# Reading a nanobody's interface with NusB, side chain by side chain

A tyrosine sits on a helix of NusB, a transcription antitermination protein from Gammaproteobacteria, with a nanobody's leucine and methionine resting against it. Around it lies a mix of glutamines and hydrophobic side chains, the setting for this series of nanobody variants. Every structure here is computed, and every effect comes from a model's assessment of the predicted interface, with nothing measured.

The target sequence: MVVARRQARRCAVQAIYQWQLTGDEPRIIQEQFKTRDGYRGCDETYFRRLLDGVAEHAEALDTALAPHLDRPPAELDQVERAILRLTGFELLHCVDVPWRAAVNEAVELAKMFGASESHRYINTVLDALARLARPDELGPRRTPPARAAGPALDDAAPVATDTPDEDD

The starting nanobody: QVQLVESGGGLVQAGGSLRLSCAASGFTFAIYIMAWYRQAPGKQRELVAAIRPYDPPKYADFVKGRFTISRGNAKNTVYLQMNSLSVEDTAVYYCATRLMGSGGGSYDYWGQGTQVTVSS

Residues are numbered sequentially along each chain, without an antibody numbering scheme, and the target's tyrosine is Y17. Substitutions are always in the binder. Each round is built on and compared with the best design so far, called the template.

## CDR3 against the Y17 helix

Round 1 makes L99W in CDR3, the nanobody's third binding loop, where the leucine lies against target Q14 and Y17. The resulting design is predicted to be a far looser binder than the template. The model cannot place it reliably on NusB, perhaps because tryptophan's double ring needs more room than the helix surface offers.

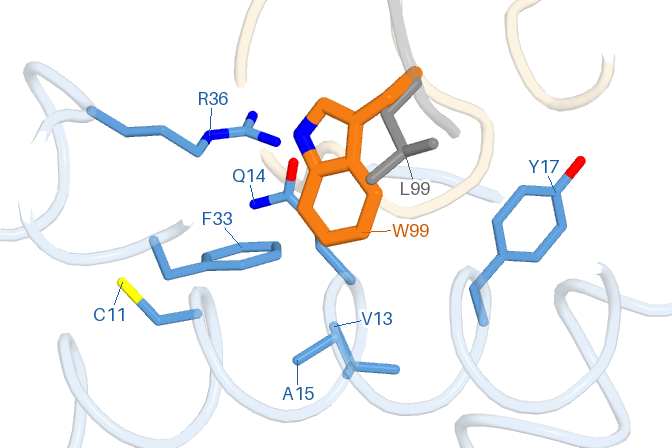
L99W overlaid on the template's pose near target Q14, Y17 and F33, with the old side chain gray, the new one orange and target residues blue. The close-ups each come from a single predicted structure, whose polar contacts are dashed; the text goes by what most predictions agree on, which may be fewer bonds.

Round 2 replaces the same leucine, next to target Q14 and Y17, with proline. Predicted binding after L99P is much weaker, and no dependable complex emerges. Proline has a shorter reach and restricts the backbone, so it may both remove packing and reshape the loop.

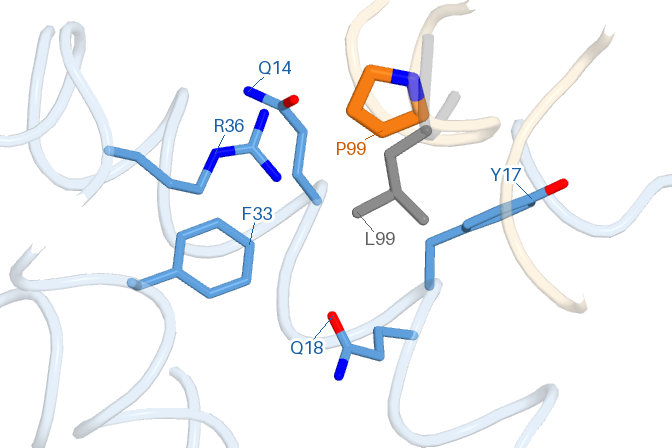
L99P overlaid on the template's pose, with target Q14, Y17 and Q18.

Round 3, L99A, trims the side chain that meets target Q14 and Y17 to a methyl group. In the modelled complex, this variant binds far less favorably than the template, and its position is uncertain. Alanine is unlikely to crowd anything, which suggests that the surface leucine covers is valuable in itself.

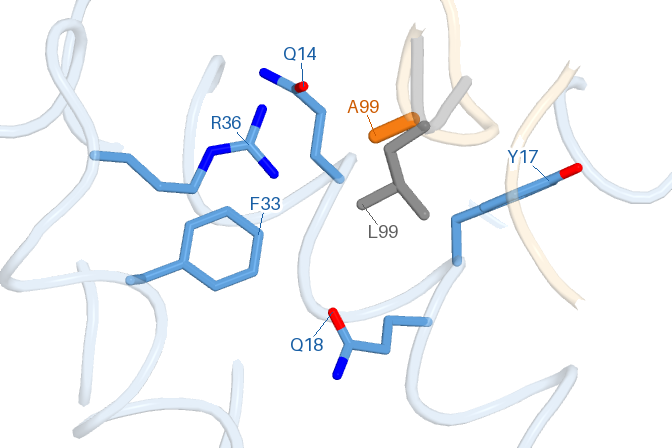
L99A laid onto the template's pose beside target Q14, Y17 and F33.

Round 4 combines M100I and D108Q. The methionine nestles among target V13, Q14, Y17, V79 and F113, while the aspartate only grazes target R36. With both substitutions in place, NusB is predicted to be engaged far worse than by the template. There is no trustworthy arrangement to inspect. Branched isoleucine may fit poorly where flexible methionine lay, but the two changes cannot be separated.

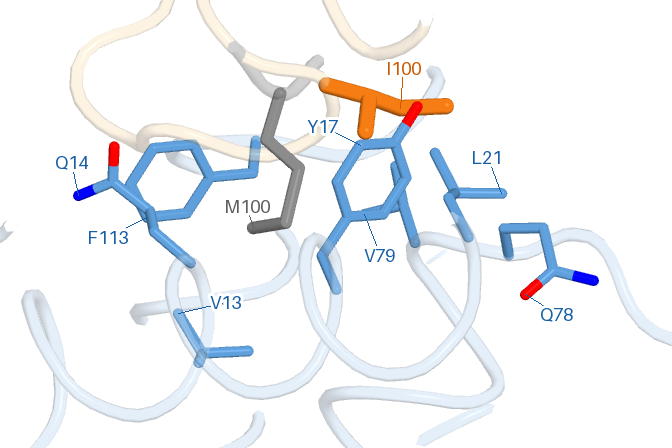
M100I overlaid on the template's pose among target V13, Q14, Y17, V79 and F113.

Round 5 is S102G. The serine lies against target G114 and A115, hydrogen bonds to the G114 backbone, and pairs its own backbone with that of target F113. Versus the template, the variant is predicted to be the weaker binder, and its placement is unsure. Glycine can still make backbone hydrogen bonds, so the cost may come from the missing side chain or a floppier loop.

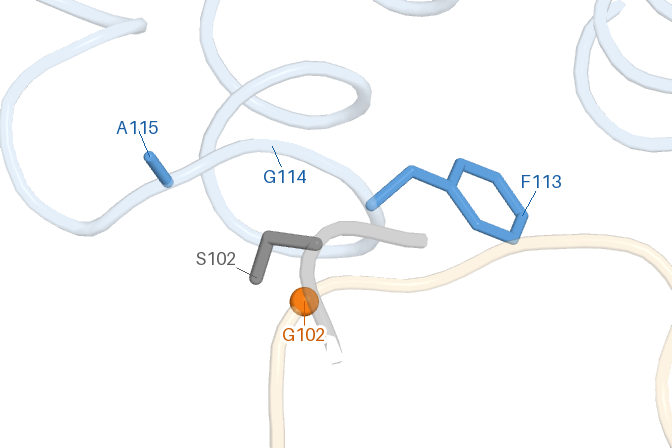
S102G beside target F113, G114 and A115.

Round 6 evaluates M100Y, at the methionine surrounded by target V13, Q14, Y17, V79 and F113. The result is a much looser predicted binder than the template, with no well-defined docking. A rigid ring with a polar tip probably cannot follow this largely hydrophobic surface as a slender chain can.

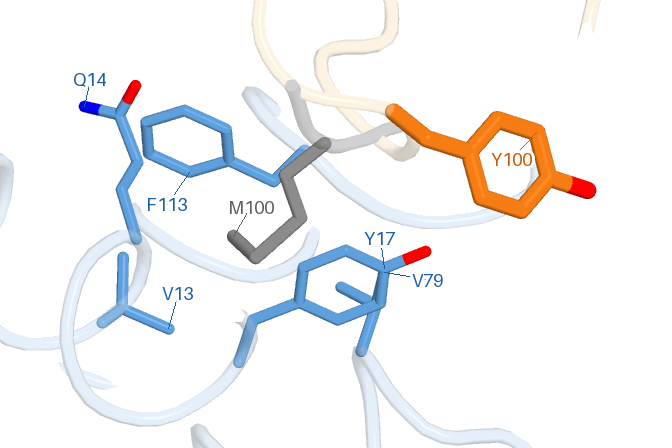
M100Y with target V13, Q14, Y17, V79 and F113.

Round 7 exchanges the leucine on target Q14 and Y17 for its isomer. Computed binding after L99I is far weaker, and the model finds no convincing orientation. Isoleucine matches leucine in size but branches closer to the backbone, so shape appears to matter here beyond hydrophobicity alone.

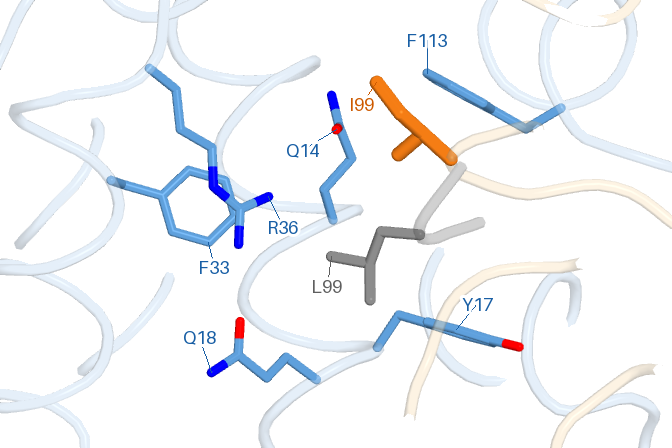
L99I near target Q14, Y17, Q18 and F113.

## CDR2 and the middle of CDR3

Round 8 pairs R52S with G103R. Binder R52, in CDR2, forms a salt bridge with target D77, and binder G103 has no persistent contact with NusB. In the modelled complex, the variant binds far more favorably than the template. It becomes the new template, carrying both substitutions forward.

The nanobody shifts on the target. Its S52 makes no lasting contact, while R103 forms a backbone-to-backbone hydrogen bond with target M112. Binder Y32 gains hydrogen bonds to target Q18 and Q32, and binder S102 settles against M112 while giving up its backbone bond to target F113. Packing is also lost between binder I31 and target T22, and between binder M100 and target V13. Releasing the salt bridge may allow a better seating, or replacing glycine may steady CDR3, but neither substitution can be credited alone.

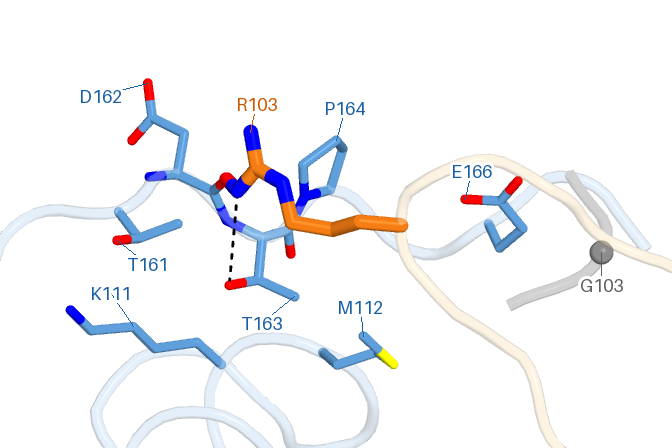
G103R near target K111 and M112, with the previous binder laid onto the new pose.

## The edge of CDR1

Round 9 makes G26S, at a glycine that just brushes target Q32. With serine in place, the target is expected to be engaged far worse than by the template. The complex is poorly defined, and so light a contact does not explain the loss. One possibility is that CDR1 needs a backbone bend that glycine adopts more easily.

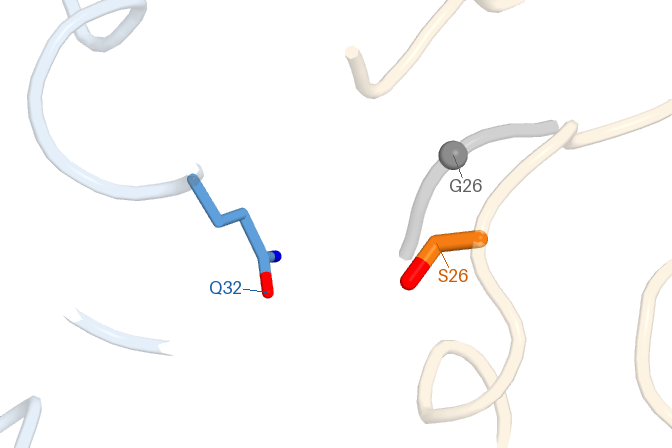
G26S next to target Q32.

## Along CDR3, from target F113 to R36

Round 10 brings together M100W and D108S. The methionine touches target Q14, Y17, V79 and F113. In this template the aspartate lies against target R36, forms a salt bridge with it, and shares a backbone hydrogen bond with target D37. Versus the template, the variant is predicted to be much the weaker binder, and it cannot be positioned with confidence. Excess bulk at 100 and lost charge at 108 are both plausible causes.

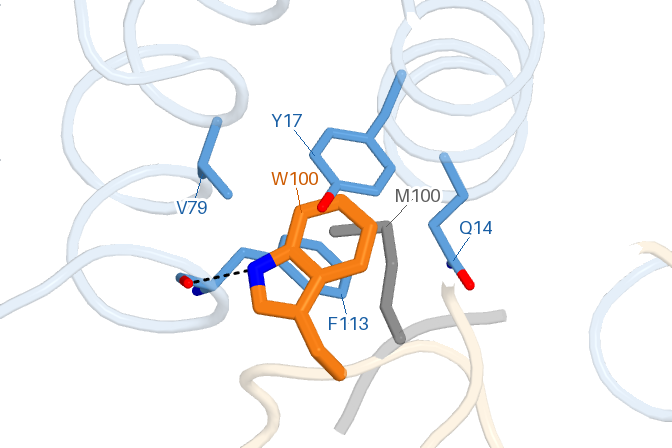
M100W among target Q14, Y17, V79 and F113.

Round 11 evaluates G101V, where the glycine only skims target M112 and F113. The resulting design is a tighter predicted binder than the template and takes its place, adding V101 to S52 and R103.

The valine's contact with those target residues remains marginal. What changes is nearby: binder R103 now rests on target M112, and binder S102 no longer does. Valine permits fewer backbone conformations than glycine, so it may help by shaping the loop and positioning its neighbors.

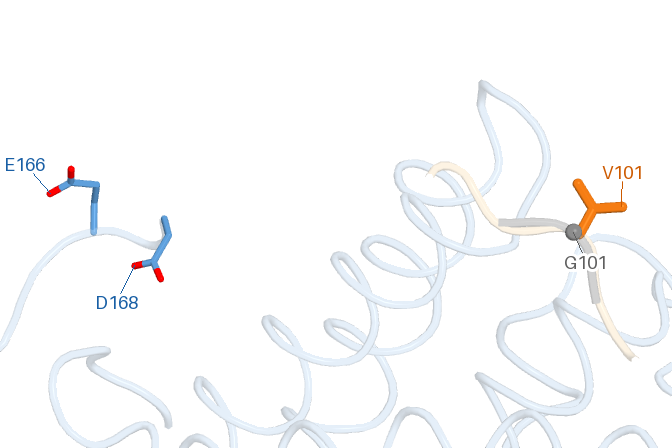
G101V with target E166 and D168.

Round 12 turns the aspartate that pairs with target R36 and bonds to the target D37 backbone into asparagine. Predicted binding after D108N is weaker. The new residue keeps both the packing and the backbone bond, but a neutral hydrogen bond to R36 replaces the salt bridge. Because the two side chains are nearly the same shape, the comparison points to the negative charge as the useful feature.

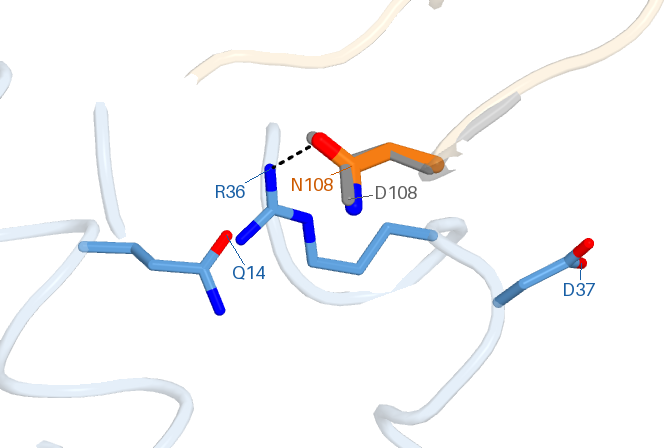
D108N beside target Q14, R36 and D37.

Round 13 combines Y54F and R103N. The CDR2 tyrosine lightly contacts target Y17 and L21. The arginine hydrogen bonds to the backbones of target K111 and M112 and leans on M112. In simulations, the variant binds far less favorably than the template and has no reliable placement. Asparagine may be too short to reproduce arginine's contacts, although the missing hydroxyl at 54 could also contribute.

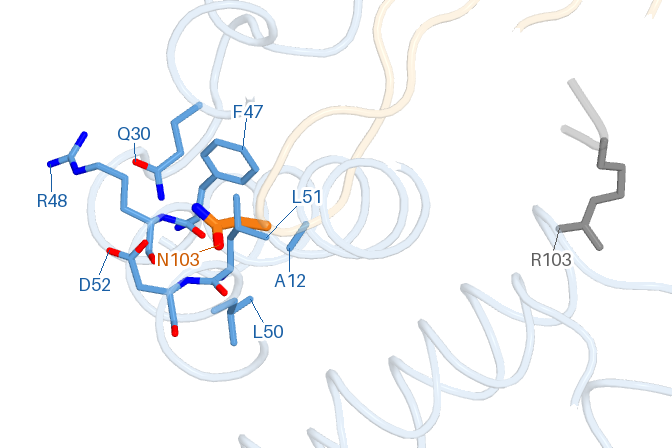
R103N overlaid on the template's pose, with target residues including F47, R48 and L51.

Round 14 makes L99V and D108S. The leucine now lies against target Q14, Y17 and Q18, and the aspartate holds target R36 and D37. With this pair in place, modelled engagement of NusB is far worse than the template's, and the binding geometry is unresolved. Valine is shorter than leucine and serine is uncharged, so earlier rounds give reason to suspect both.

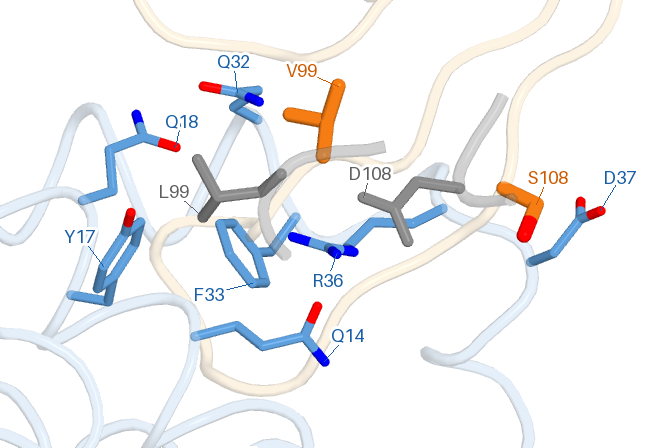
L99V and D108S laid onto the template's pose near target Q14, Y17, Q18, R36 and D37.

Round 15 changes two binder tyrosines, with Y107F and Y109R. Y107 grazes target D37, while Y109 rests on target T35 and R36 and hydrogen bonds to the backbone of target Q32. Versus the template, the variant is expected to be the weaker binder.

F107 remains peripheral, and R109 trades the tyrosine's contacts for a salt bridge with target D37. Binder V2 gains packing and a backbone hydrogen bond with target T35, and binder T28 exchanges packing on target T22 for a hydrogen bond to target Q18. Meanwhile, binder Y32 loses its bond to target Q32, and binder L99 comes away from Q18. The new salt bridge apparently does not repay what is lost, though neither substitution is tested alone.

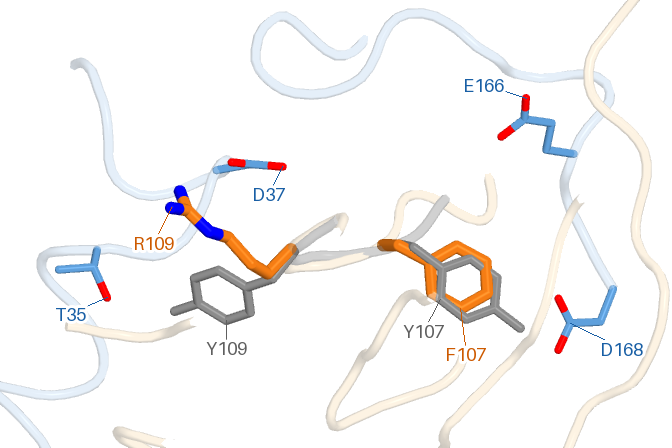
Y107F and Y109R near target T35 and D37, with the template laid onto the variant's pose.

## CDR1 and the flanking tyrosines

Round 16 evaluates F27Y with I31Y. The phenylalanine sits against target Q32, and the isoleucine against target Q18 and L21. The resulting nanobody is computed to be a far looser binder than the template, with no clear docking arrangement. Both substitutions add bulk and a hydroxyl, and either might keep CDR1 from lying close to NusB.

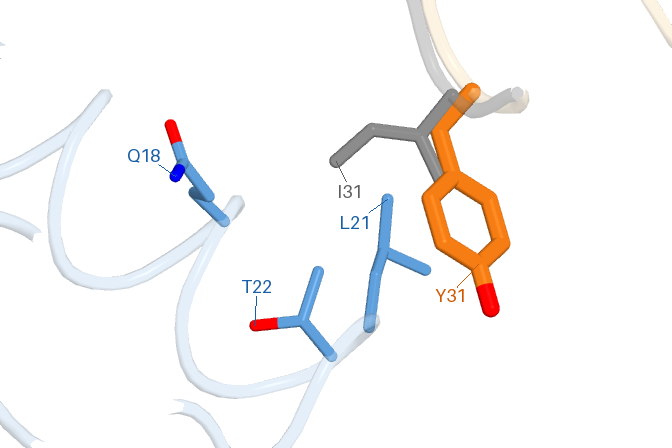
I31Y beside target Q18, L21 and T22.

Round 17 joins G26S to Y107D, at residues that only brush target Q32 and D37, respectively. Predicted binding after these substitutions is much weaker. S26 has no stable contact, D107 stays at the fringe of target D37, and binder R103 loses its packing against target M112. G26S was costly alone and may account for the result, though placing two aspartates near each other could add repulsion.

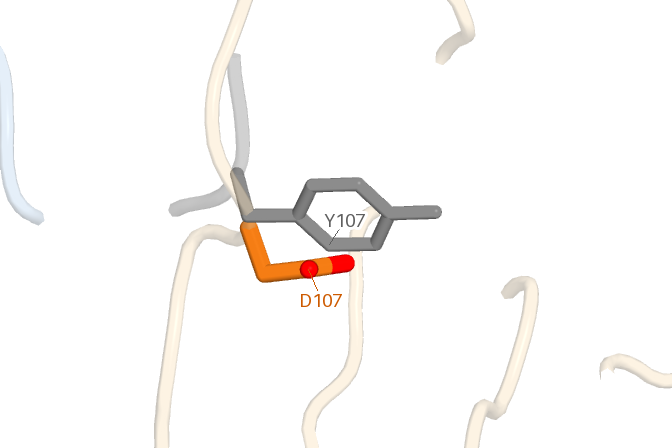
Y107D, with no target residue close enough to be drawn.

Round 18 pairs Y32F with Y54W. Binder Y32 hydrogen bonds to target Q18 and Q32, while binder Y54 makes glancing contact with target Y17 and L21. In the modelled complex, the variant binds far less favorably than the template, and its orientation is in doubt. Phenylalanine lacks the hydroxyl that can bond to glutamines, which is a plausible cause, but a larger ring at 54 may also interfere.

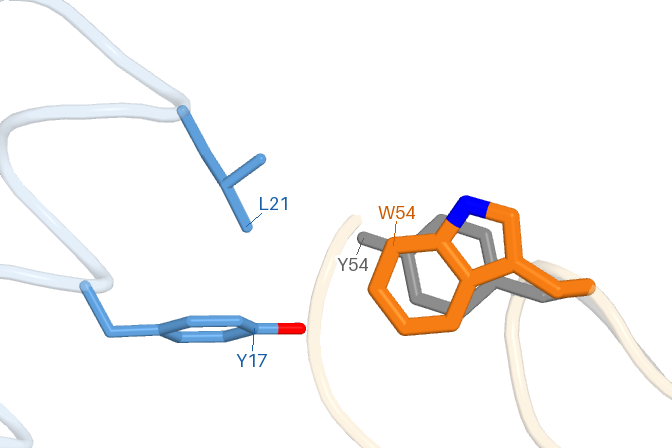
Y54W overlaid on the template's pose beside target Y17 and L21.

## The whole interface

The best design overall comes from round 11 and carries R52S, G101V and G103R. It is predicted to bind far better than the starting nanobody, with moderate confidence in the modelled interface.

Its sequence: QVQLVESGGGLVQAGGSLRLSCAASGFTFAIYIMAWYRQAPGKQRELVAAISPYDPPKYADFVKGRFTISRGNAKNTVYLQMNSLSVEDTAVYYCATRLMVSRGGSYDYWGQGTQVTVSS

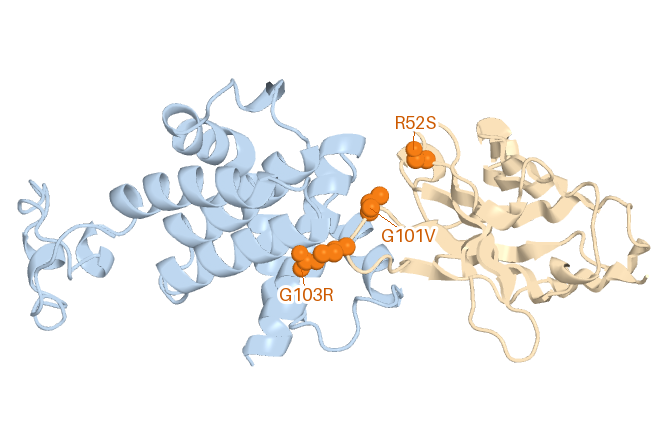
The final complex, with NusB pale blue, the nanobody pale orange and the side chains from R52S, G101V and G103R as orange spheres.

At the center of this site, the predictions favor hydrophobic side chains of particular shapes: leucine at binder position 99 against target Q14, Y17 and Q18, and flexible methionine at 100 reaching target V79 and F113 as well. Beside them, they favor valine over glycine at 101. Arginine at 103, which meets the backbone of target K111 and M112, is favored in combination with serine at 52.

Around that center, the preferred design answers target R36 with a negative charge at 108. It also keeps tyrosines at 32 and 109 for hydrogen bonding, and F27 and I31 for packing, although the evidence for these four binder positions comes only from paired substitutions.

The predictions disfavor larger, smaller or differently branched residues at 99, aromatic rings at 100, a neutral residue at 108 and serine in place of glycine at 26. In the starting pose, they also disfavor glycine at 102. Even substitutions as mild as leucine to isoleucine or aspartate to asparagine carry a predicted cost on this surface of NusB.